The binder covers a largely helical surface on an acetyltransferase from Synechococcales, where acidic side chains lie alongside hydrophobic ones. The target sequence, which may represent a single domain of the protein, is: MTEQTSQAPSIEELIETITELTAYRERLFDDVVGLGKKLRLSQKKIDATIKEHPELTRIDEILTQLKLQRDTQESQA

The binder is a nanobody of 126 residues, with the starting sequence: QVQLVESGGGSVQAGGSLRLSCAASGNISDFGLMGWFRQAPGKEREGVAALRPRDGSTYYADSVKGRFTVSLDNAKNTVYLQMNSLKPEDTALYYCAAPDFGGIGLGLRPLLYSYWGQGTQVTVSA

Modelled complex:
């Protein structure tokens, strides 16, 4: 039994995951901005909240790794 | 180290029902998401249903909406998939999965799930 065959994503799965995670990030970003405006925070405070947001930060790290993997797989095809 | 064990698979005629169970070795409420996936021969693994343990939110593939229900029993540390009105195209190996603790799970996309069970076979005959 080989686990490696079942763990290798297709390029299509990588692209779809990047697309869906990007859309999720955009919604979360808009929600954070919207809450900041509802609370009447200054733009500087909203920007700091975005920069320090743990989930947005984690999503960006994941997107970077997925995009690198996509680019690597495309160059090897 | 997290172990996920599926059970409840079997053979059933079209129109029948099955209930799958996923028992976890860790505290299930600590996962950000729990997902059910399936893979039919010659096809890619696809998402079926997911549940967020913290608030009980659920997500379903369009192909199973209204027929399948994902649920959680915290006391038994188990996630269930109730499958009603089964069709031959539901035939597949069904997996329970979870992302890493502190990880991001993405609904029904399998790529970000890290822990996987061995799977339980569901066969639906015409």
């Amino acid at each position: 039994m080989t686990e490696q065959t079942s763990q290798a994503p297709s390029i299509e799965e990588l692209i779809e995951t990047i697309t869906e995670l990007t859309a999720y990030r955009e919604r979360l970003f808009d929600d954070v901005v919207g809450l900041g405006k509802k609370l009447r925070l200054s733009q500087k405070k909203i920007d700091a909240t975005i920069k320090e947001h743990p989930e947005l930060t984690r999503i960006d790290e994941i997107l970077t790794q997925l995009k690198l993997q996509r680019d690597t797989q495309e160059s090897q095809a | 180290q997290v172990q996920l064990v599926e059970s409840g698979g079997g053979s059933v005629q079209a129109g029948g029902s099955l209930r799958l169970s996923c028992a976890a070795s860790g505290n299930i409420s600590d996962f950000g998401l729990m997902g059910w996936f399936r893979q039919a021969p010659g096809k890619e693994r696809e998402g079926v249903a997911a549940l967020r343990p913290r608030d009980g939110s659920t997500y379903y593939a369009d192909s199973v909406k209204g027929r399948f229900t994902v649920s959680l029993d915290n006391a038994k540390n188990t996630v269930y998939l109730q499958m009603n009105s089964l069709k031959p195209e539901d035939t597949a190996l069904y997996y329970c999965a979870a992302p890493d603790f502190g990880g991001i799970g993405l609904g029904l996309r399998p790529l970000l799930y890290s822990y996987w069970g061995q799977g339980t076979q569901v066969t639906v005959s015409a």

Residues are numbered sequentially along each chain, without an antibody numbering scheme. At the outset, the nanobody meets the target mainly through its third complementarity-determining region (CDR3), while Glu44 in its framework hydrogen-bonds to the target's Ser10. All structures and changes in binding described here are computed, and none is measured. Each round makes its substitutions in the parent sequence, the best design up to that point, and is judged against it.

## Round 1: position 111

Changing leucine 111 to asparagine in the binder produces much looser predicted binding than the parent sequence shows. Leu111, in CDR3, rests against the target's Pro9, Leu14 and Thr17, whereas the variant cannot be placed on the target with confidence. A polar amide probably suits this largely nonpolar patch poorly, and leucine is retained.

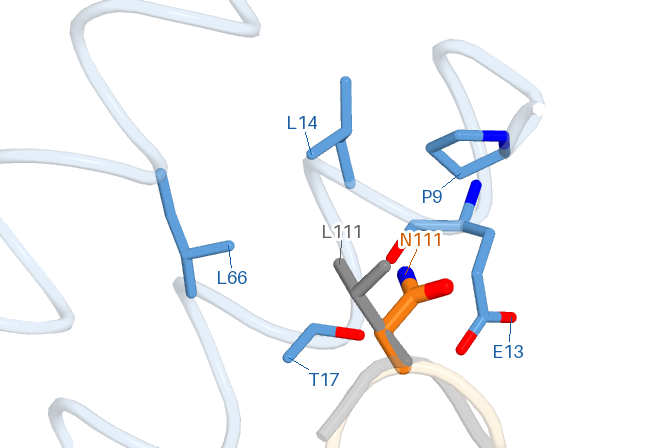
Leucine 111 to asparagine, overlaid on the parent's pose near target Pro9, Leu14 and Thr17, with the old side chain gray, the new one orange and target residues blue. Each close-up shows one of several predicted models, with close polar atoms joined by dashes; some don't hold up in repeat predictions, and the text doesn't count them.

## Round 2: position 112

In the leucine 112 to arginine variant, the binder's modelled hold on the target is far weaker. Leu112 lies against the target's Ile62, and with arginine no reliable complex emerges. A long, charged side chain is plausibly hard to accommodate beside isoleucine, despite the acidic residues elsewhere on the surface. Leucine stays.

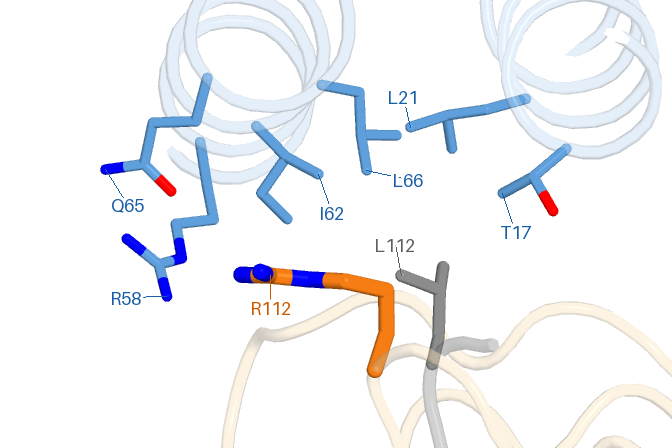
Leucine 112 to arginine, with target Thr17, Leu21, Ile62 and Leu66.

## Round 3: position 103

With glycine 103 changed to valine, predicted binding improves. The glycine in CDR3 has no lasting contact, but valine meets the ring of the target's Tyr24, and the binder shifts. Its Asp100 gains a salt bridge to target Arg58, and its Phe101 gains contact with Glu55 and Ile59. Meanwhile, binder Ile104 leaves Glu55, and binder Arg109 stops packing against Glu20. The benefit may come from both the added nonpolar contact and the repositioning. This variant becomes the parent sequence.

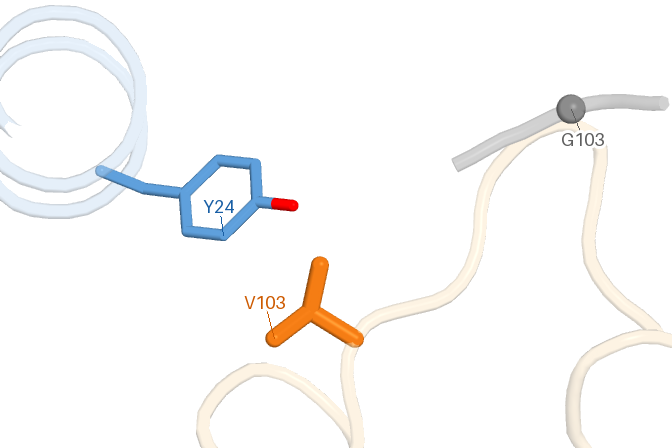
Glycine 103 to valine beside target Tyr24, with the earlier binder overlaid on the variant's pose.

## Round 4: position 112

The substitution of leucine 112 to glutamine appears, in the model, to impair binding severely. In the shifted parent, Leu112 sits against the target's Thr17; the variant has no dependable pose. Glutamine is uncharged, so the difficulty at this position probably extends beyond charge. The substitution is discarded.

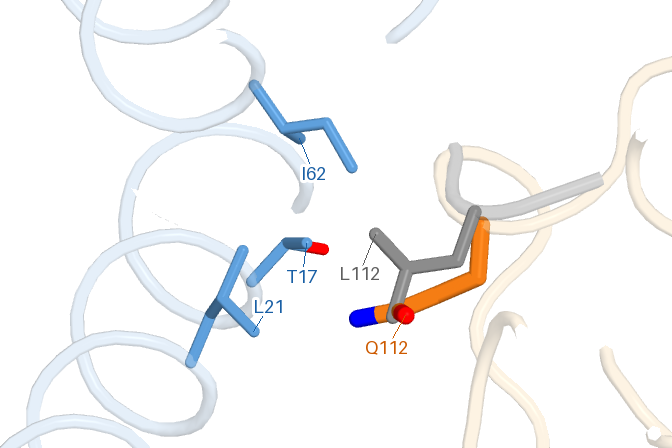
Leucine 112 to glutamine, overlaid on the parent's pose near target Thr17, Leu21 and Ile62.

## Round 5: positions 109, 110 and 112

Together, arginine 109 to lysine, proline 110 to asparagine and leucine 112 to histidine are predicted to make the binder bind far worse. In the parent, Arg109 forms salt bridges with the target's Glu13, Glu16 and Glu20, Pro110 touches Glu13, and Leu112 touches Thr17. The variant's placement is uncertain, and the loss cannot be assigned to any one substitution. None is kept.

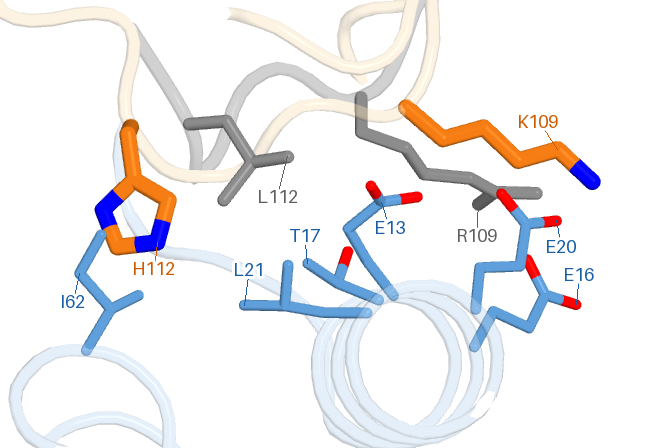
Arginine 109 to lysine and leucine 112 to histidine, overlaid on the parent's pose near target Glu13, Glu16, Thr17 and Glu20.

## Round 6: positions 106, 109 and 112

Combining leucine 106 to serine, arginine 109 to glycine and leucine 112 to arginine produces much looser computed binding. The substitutions remove the leucine that covers target Glu20 and Leu21, the charge that pairs with the glutamates, and the leucine beside Thr17. No convincing complex results. Arg112 is already unfavorable alone in round 2, so little can be inferred about the others. The parent sequence stands.

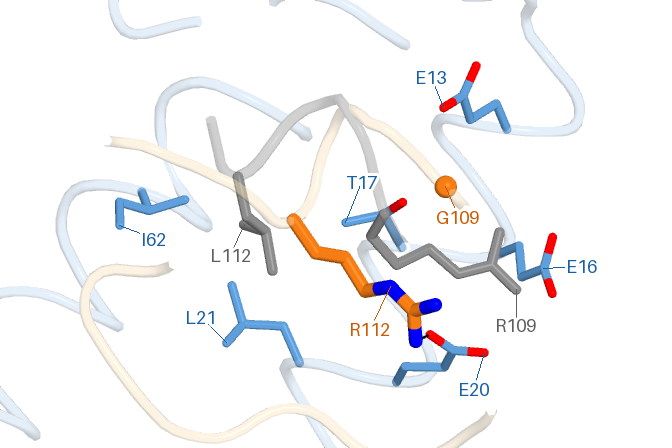
Leucine 112 to arginine and arginine 109 to glycine, with target Glu13, Glu16, Thr17, Glu20 and Ile62.

## Round 7: position 101

In the phenylalanine 101 to tryptophan variant, the binder's predicted hold is stronger. Phe101, in CDR3, lies against the target's Leu21, Tyr24, Glu55, Ile59 and Ile62. Tryptophan keeps these contacts, reaches Arg58 and hydrogen-bonds to Glu55. Its larger indole ring carries an NH donor that phenylalanine lacks, which probably suits a hydrophobic site edged by a carboxylate. Trp101 is carried forward.

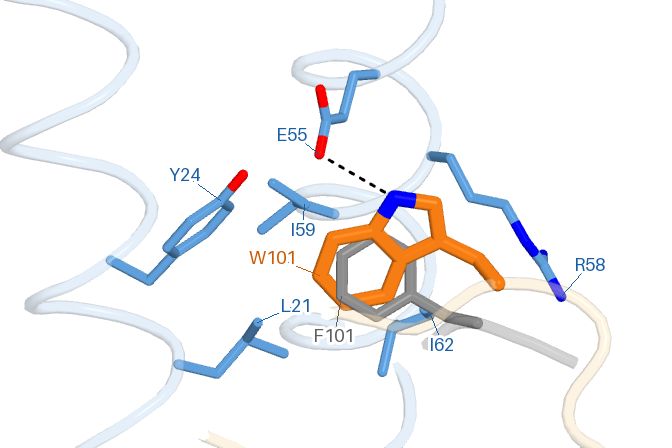
Phenylalanine 101 to tryptophan, with target Leu21, Tyr24, Glu55, Arg58, Ile59 and Ile62.

## Round 8: position 103

On changing valine 103 to leucine, predicted binding worsens sharply. Leucine does not sustain valine's contact with target Tyr24. The binder's Trp101 also loses its contacts with Leu21 and Tyr24 and its hydrogen bond to Glu55. Hydrophobicity alone therefore seems insufficient; the compact, branched valine may help to seat the nearby tryptophan. Valine remains.

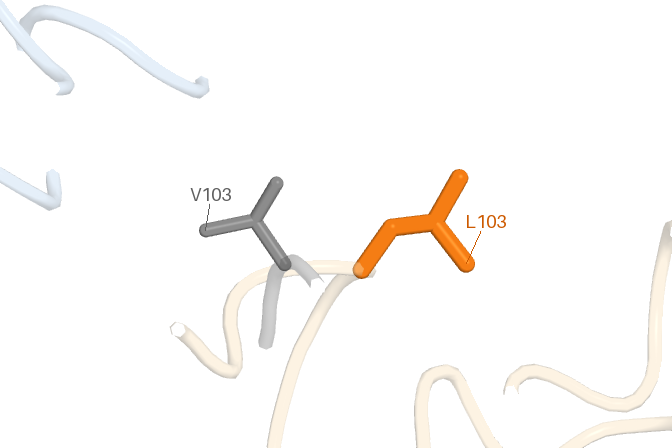
Valine 103 to leucine, with the earlier binder overlaid on the variant's pose and no target residue near enough to draw.

## Round 9: position 109

The substitution of arginine 109 to asparagine appears to impair modelled binding greatly. Asparagine is short and neutral, so it cannot reproduce the salt bridges to target Glu13, Glu16 and Glu20, and the variant finds no well-defined position. This suggests that the charge and reach of arginine help anchor the loop. Arginine is kept.

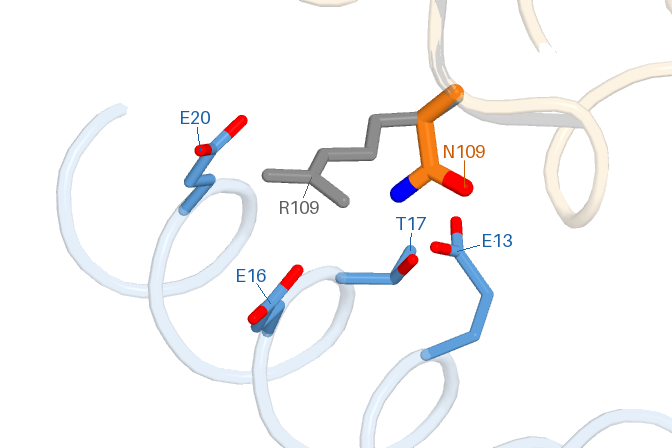
Arginine 109 to asparagine, overlaid on the parent's pose near target Glu13, Glu16, Thr17 and Glu20.

## Round 10: position 112

Changing leucine 112 to phenylalanine is expected to make the binder bind much worse. The parent's contact with target Thr17 gives way to a complex that cannot be modelled reliably. Since phenylalanine is also hydrophobic, the site probably selects for shape as well as nonpolar character. The parent sequence is unchanged.

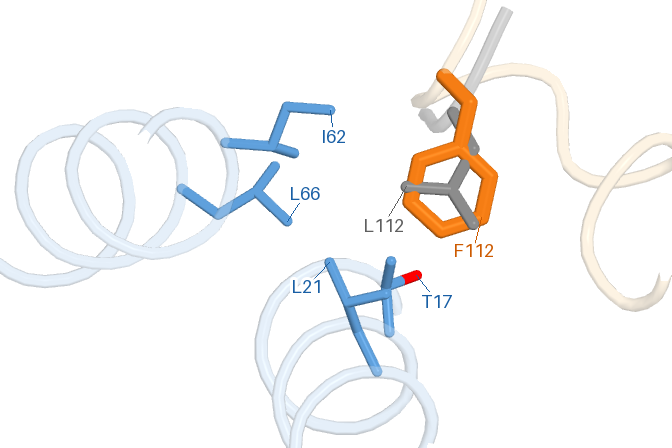
Leucine 112 to phenylalanine, with target Thr17, Leu21, Ile62 and Leu66.

## Round 11: position 110

Changing proline 110 to lysine produces roughly equivalent predicted binding. Both side chains rest against the target's Glu13, and lysine forms no salt bridge despite its complementary charge. The position appears tolerant, with no evident need for the rigidity of proline. In the absence of a gain, the parent sequence keeps Pro110.

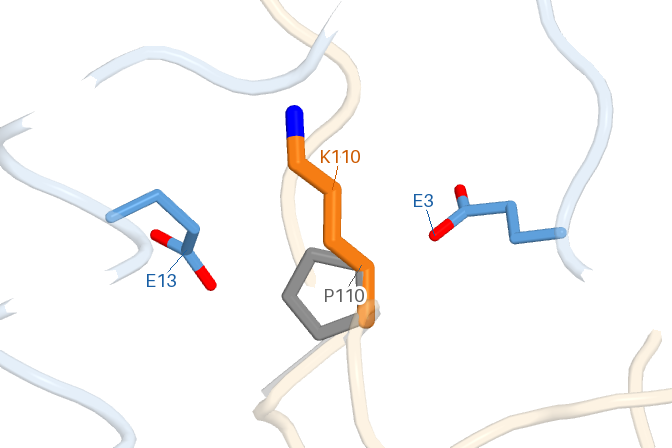
Proline 110 to lysine, with target Glu3 and Glu13.

## Round 12: positions 109, 111 and 113

In the variant carrying arginine 109 to histidine, leucine 111 to aspartate and tyrosine 113 to lysine, the binder's computed hold is far weaker. In the parent, Arg109 pairs with the glutamates, Leu111 contacts target Pro9, Glu13, Leu14, Thr17 and Leu66, and Tyr113 has no persistent partner. The variant's pose is unresolved. Losing a positive charge while putting a negative one into a hydrophobic patch could explain this, though the effects cannot be separated. All are discarded.

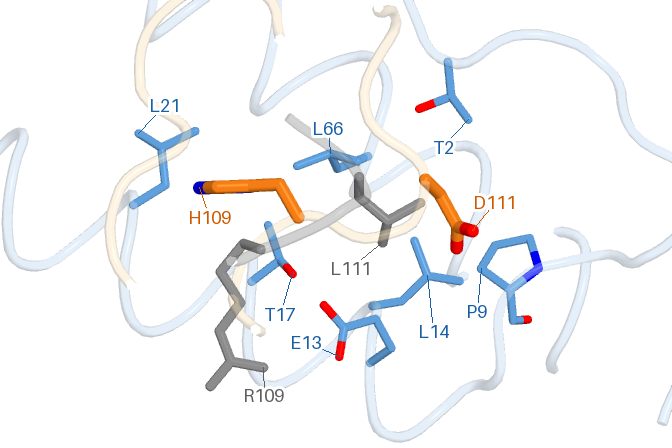
Arginine 109 to histidine and leucine 111 to aspartate, overlaid on the parent's pose near target Pro9, Glu13, Leu14, Thr17 and Leu66.

## Round 13: positions 32, 110 and 114

With glycine 32 to proline, proline 110 to tyrosine and serine 114 to glutamate, predicted binding improves greatly. Position 32, in CDR1, has no stable target contact before or after. Tyr110 lies against target Glu13, as proline does, and position 114 in CDR3 exchanges a faint contact with Met1 for one with Arg58. The binder's Glu44 gains a hydrogen bond to the Ser10 backbone and a contact with Glu13. These modest changes do not fully explain so large a gain, and no substitution can be credited alone. All three enter the parent sequence.

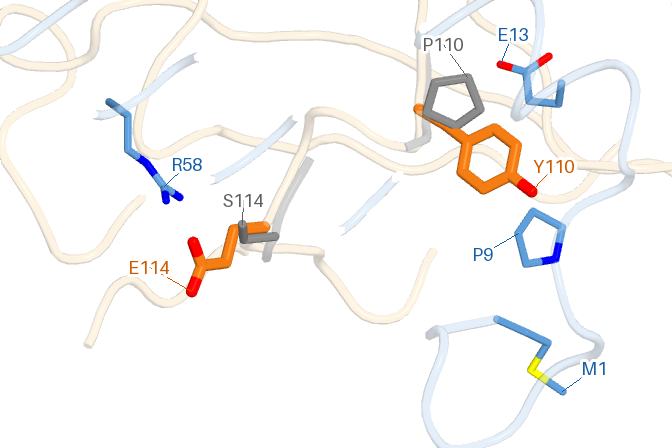
Serine 114 to glutamate and proline 110 to tyrosine, with target Met1, Pro9, Glu13 and Arg58.

## Round 14: positions 103, 110 and 112

The combination of valine 103 to glycine, tyrosine 110 to proline and leucine 112 to phenylalanine appears to impair computed binding severely. The parent's side chains meet target Tyr24, Glu13 and Thr17, respectively, while the variant has no trustworthy pose. Earlier rounds already disfavor Gly103 and Phe112, so this result does not establish the value of Tyr110. The parent sequence is retained.

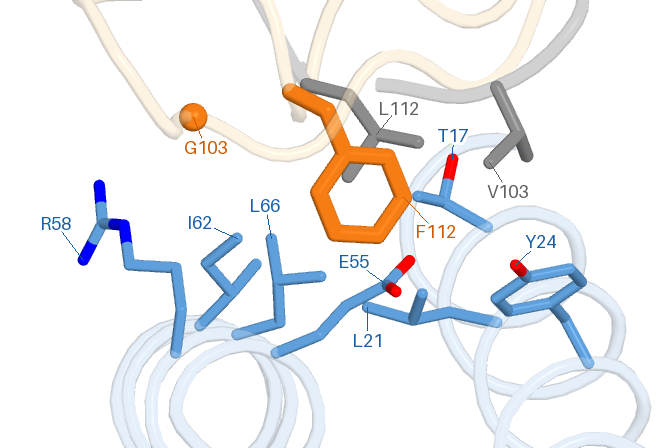
Leucine 112 to phenylalanine and valine 103 to glycine, overlaid on the parent's pose near target Thr17, Leu21, Tyr24 and Ile62.

## Round 15: position 101

Changing tryptophan 101 to phenylalanine is predicted to make the binder bind worse. The smaller ring keeps target Leu21, Ile59 and Ile62 but loses Tyr24, Arg58 and Glu55, including the hydrogen bond. New packing between binder Asp100 and Arg58 evidently does not compensate. The result mirrors round 7 in a different background, and tryptophan stays.

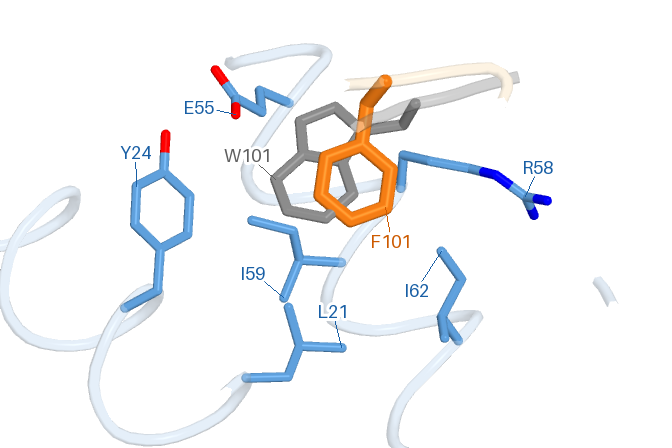
Tryptophan 101 to phenylalanine, with target Leu21, Tyr24, Glu55, Arg58, Ile59 and Ile62.

## Round 16: position 112

Changing leucine 112 to proline produces much looser modelled binding. Where leucine meets target Thr17, proline leaves the binder without a credible placement. Its ring has less reach and constrains the backbone, either of which could disturb the fit of the loop. It is not adopted.

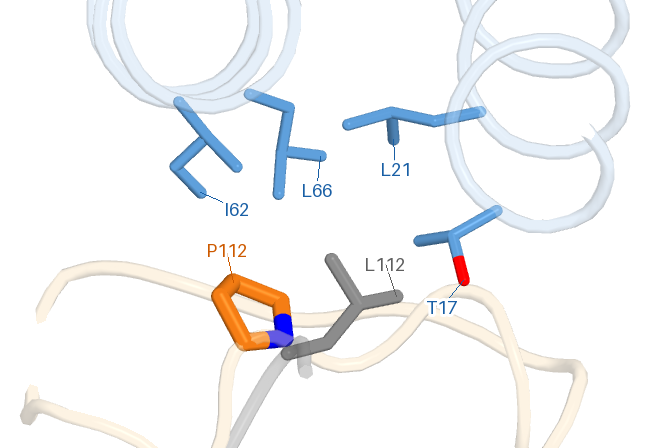
Leucine 112 to proline, overlaid on the parent's pose near target Thr17, Leu21, Ile62 and Leu66.

## Round 17: position 109

In the arginine 109 to glutamine variant, the binder's predicted hold is far weaker. Glutamine hydrogen-bonds to target Thr17 and Glu20, but the salt bridges to Glu13, Glu16 and Glu20 are gone. Binder Glu44 also loses its hydrogen bonds to Ser10, and Leu111 loses Leu66. Neutral hydrogen bonds seem a poor replacement for charge pairing here, and arginine remains.

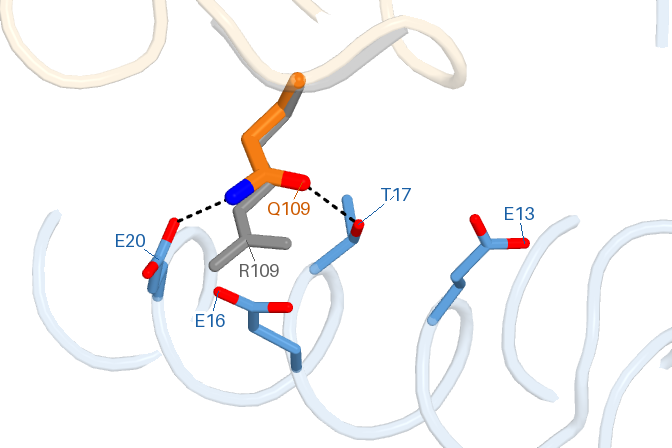
Arginine 109 to glutamine, with target Glu13, Glu16, Thr17 and Glu20.

## Round 18: position 112

On changing leucine 112 to serine, computed binding worsens sharply. Serine only grazes target Thr17, and the binder shifts. Its Val103, Ile104 and Arg109 gain packing with target Arg58, Tyr24 and Glu20, respectively, but Trp101 loses Leu21, Tyr24 and its hydrogen bond to Glu55. Leu112 may therefore support the position of the whole loop, and it is kept.

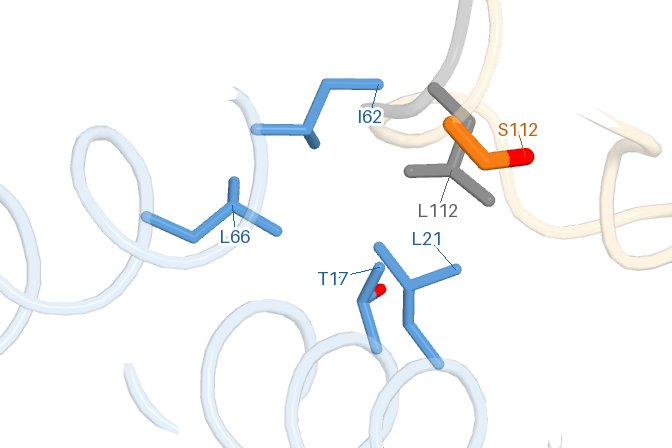
Leucine 112 to serine, with target Thr17, Leu21, Ile62 and Leu66.

## Round 19: positions 103, 109 and 112

Together, valine 103 to proline, arginine 109 to lysine and leucine 112 to phenylalanine appear to impair predicted binding greatly. Yet Pro103 still meets target Tyr24, Lys109 preserves the salt bridges, and Phe112 adds Leu21 and Ile62 to the Thr17 contact. Binder Leu106 also reaches Tyr24. The contacts do not explain the loss, although it agrees with the result for Phe112 alone. None of these substitutions is kept.

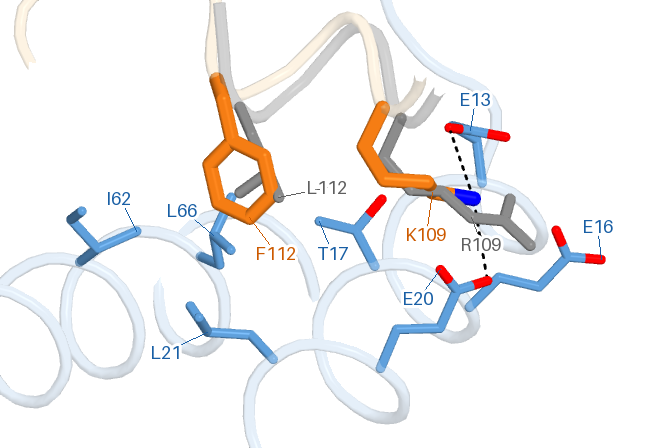
Arginine 109 to lysine and leucine 112 to phenylalanine, with target Glu13, Glu16, Thr17, Glu20, Leu21 and Ile62.

## The final design and its interface

The best design overall is the variant from round 13, with the sequence: QVQLVESGGGSVQAGGSLRLSCAASGNISDFPLMGWFRQAPGKEREGVAALRPRDGSTYYADSVKGRFTVSLDNAKNTVYLQMNSLKPEDTALYYCAAPDWGVIGLGLRYLLYEYWGQGTQVTVSA

It differs from the start by Pro32, Trp101, Val103, Tyr110 and Glu114. Its interface is modelled with confidence, and its predicted binding is far better than that of the starting nanobody.

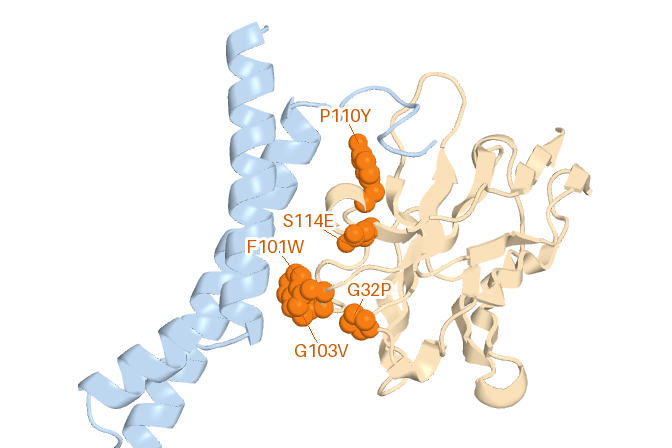
The whole final complex, with the target pale blue, the binder pale orange and the side chains that differ from the start as orange spheres.

The predictions favor a CDR3 that serves both the hydrophobic and the acidic parts of this surface. At binder position 101, they prefer tryptophan, which covers the site around target Leu21, Tyr24, Ile59 and Ile62 and hydrogen-bonds to Glu55. At 103, they prefer a compact valine against Tyr24. Position 109 calls for a long, positively charged side chain facing Glu13, Glu16 and Glu20, with arginine best supported because lysine is tried only in combination. Leucine is favored at 111, against Pro9, Leu14 and Leu66, and at 112, against Thr17.

The binder's Asp100, Leu106 and Glu44 add contacts with target Arg58, Leu21 and Ser10, respectively, though none is tested alone, and Glu44 lies close to the like charge of Glu13. Position 110 appears permissive, and its tyrosine is supported only jointly with Pro32 and Glu114. The predictions argue against glycine or leucine at 103, neutral residues at 109, polar residues at 111, and every replacement tried at 112, whether charged, polar, aromatic or proline.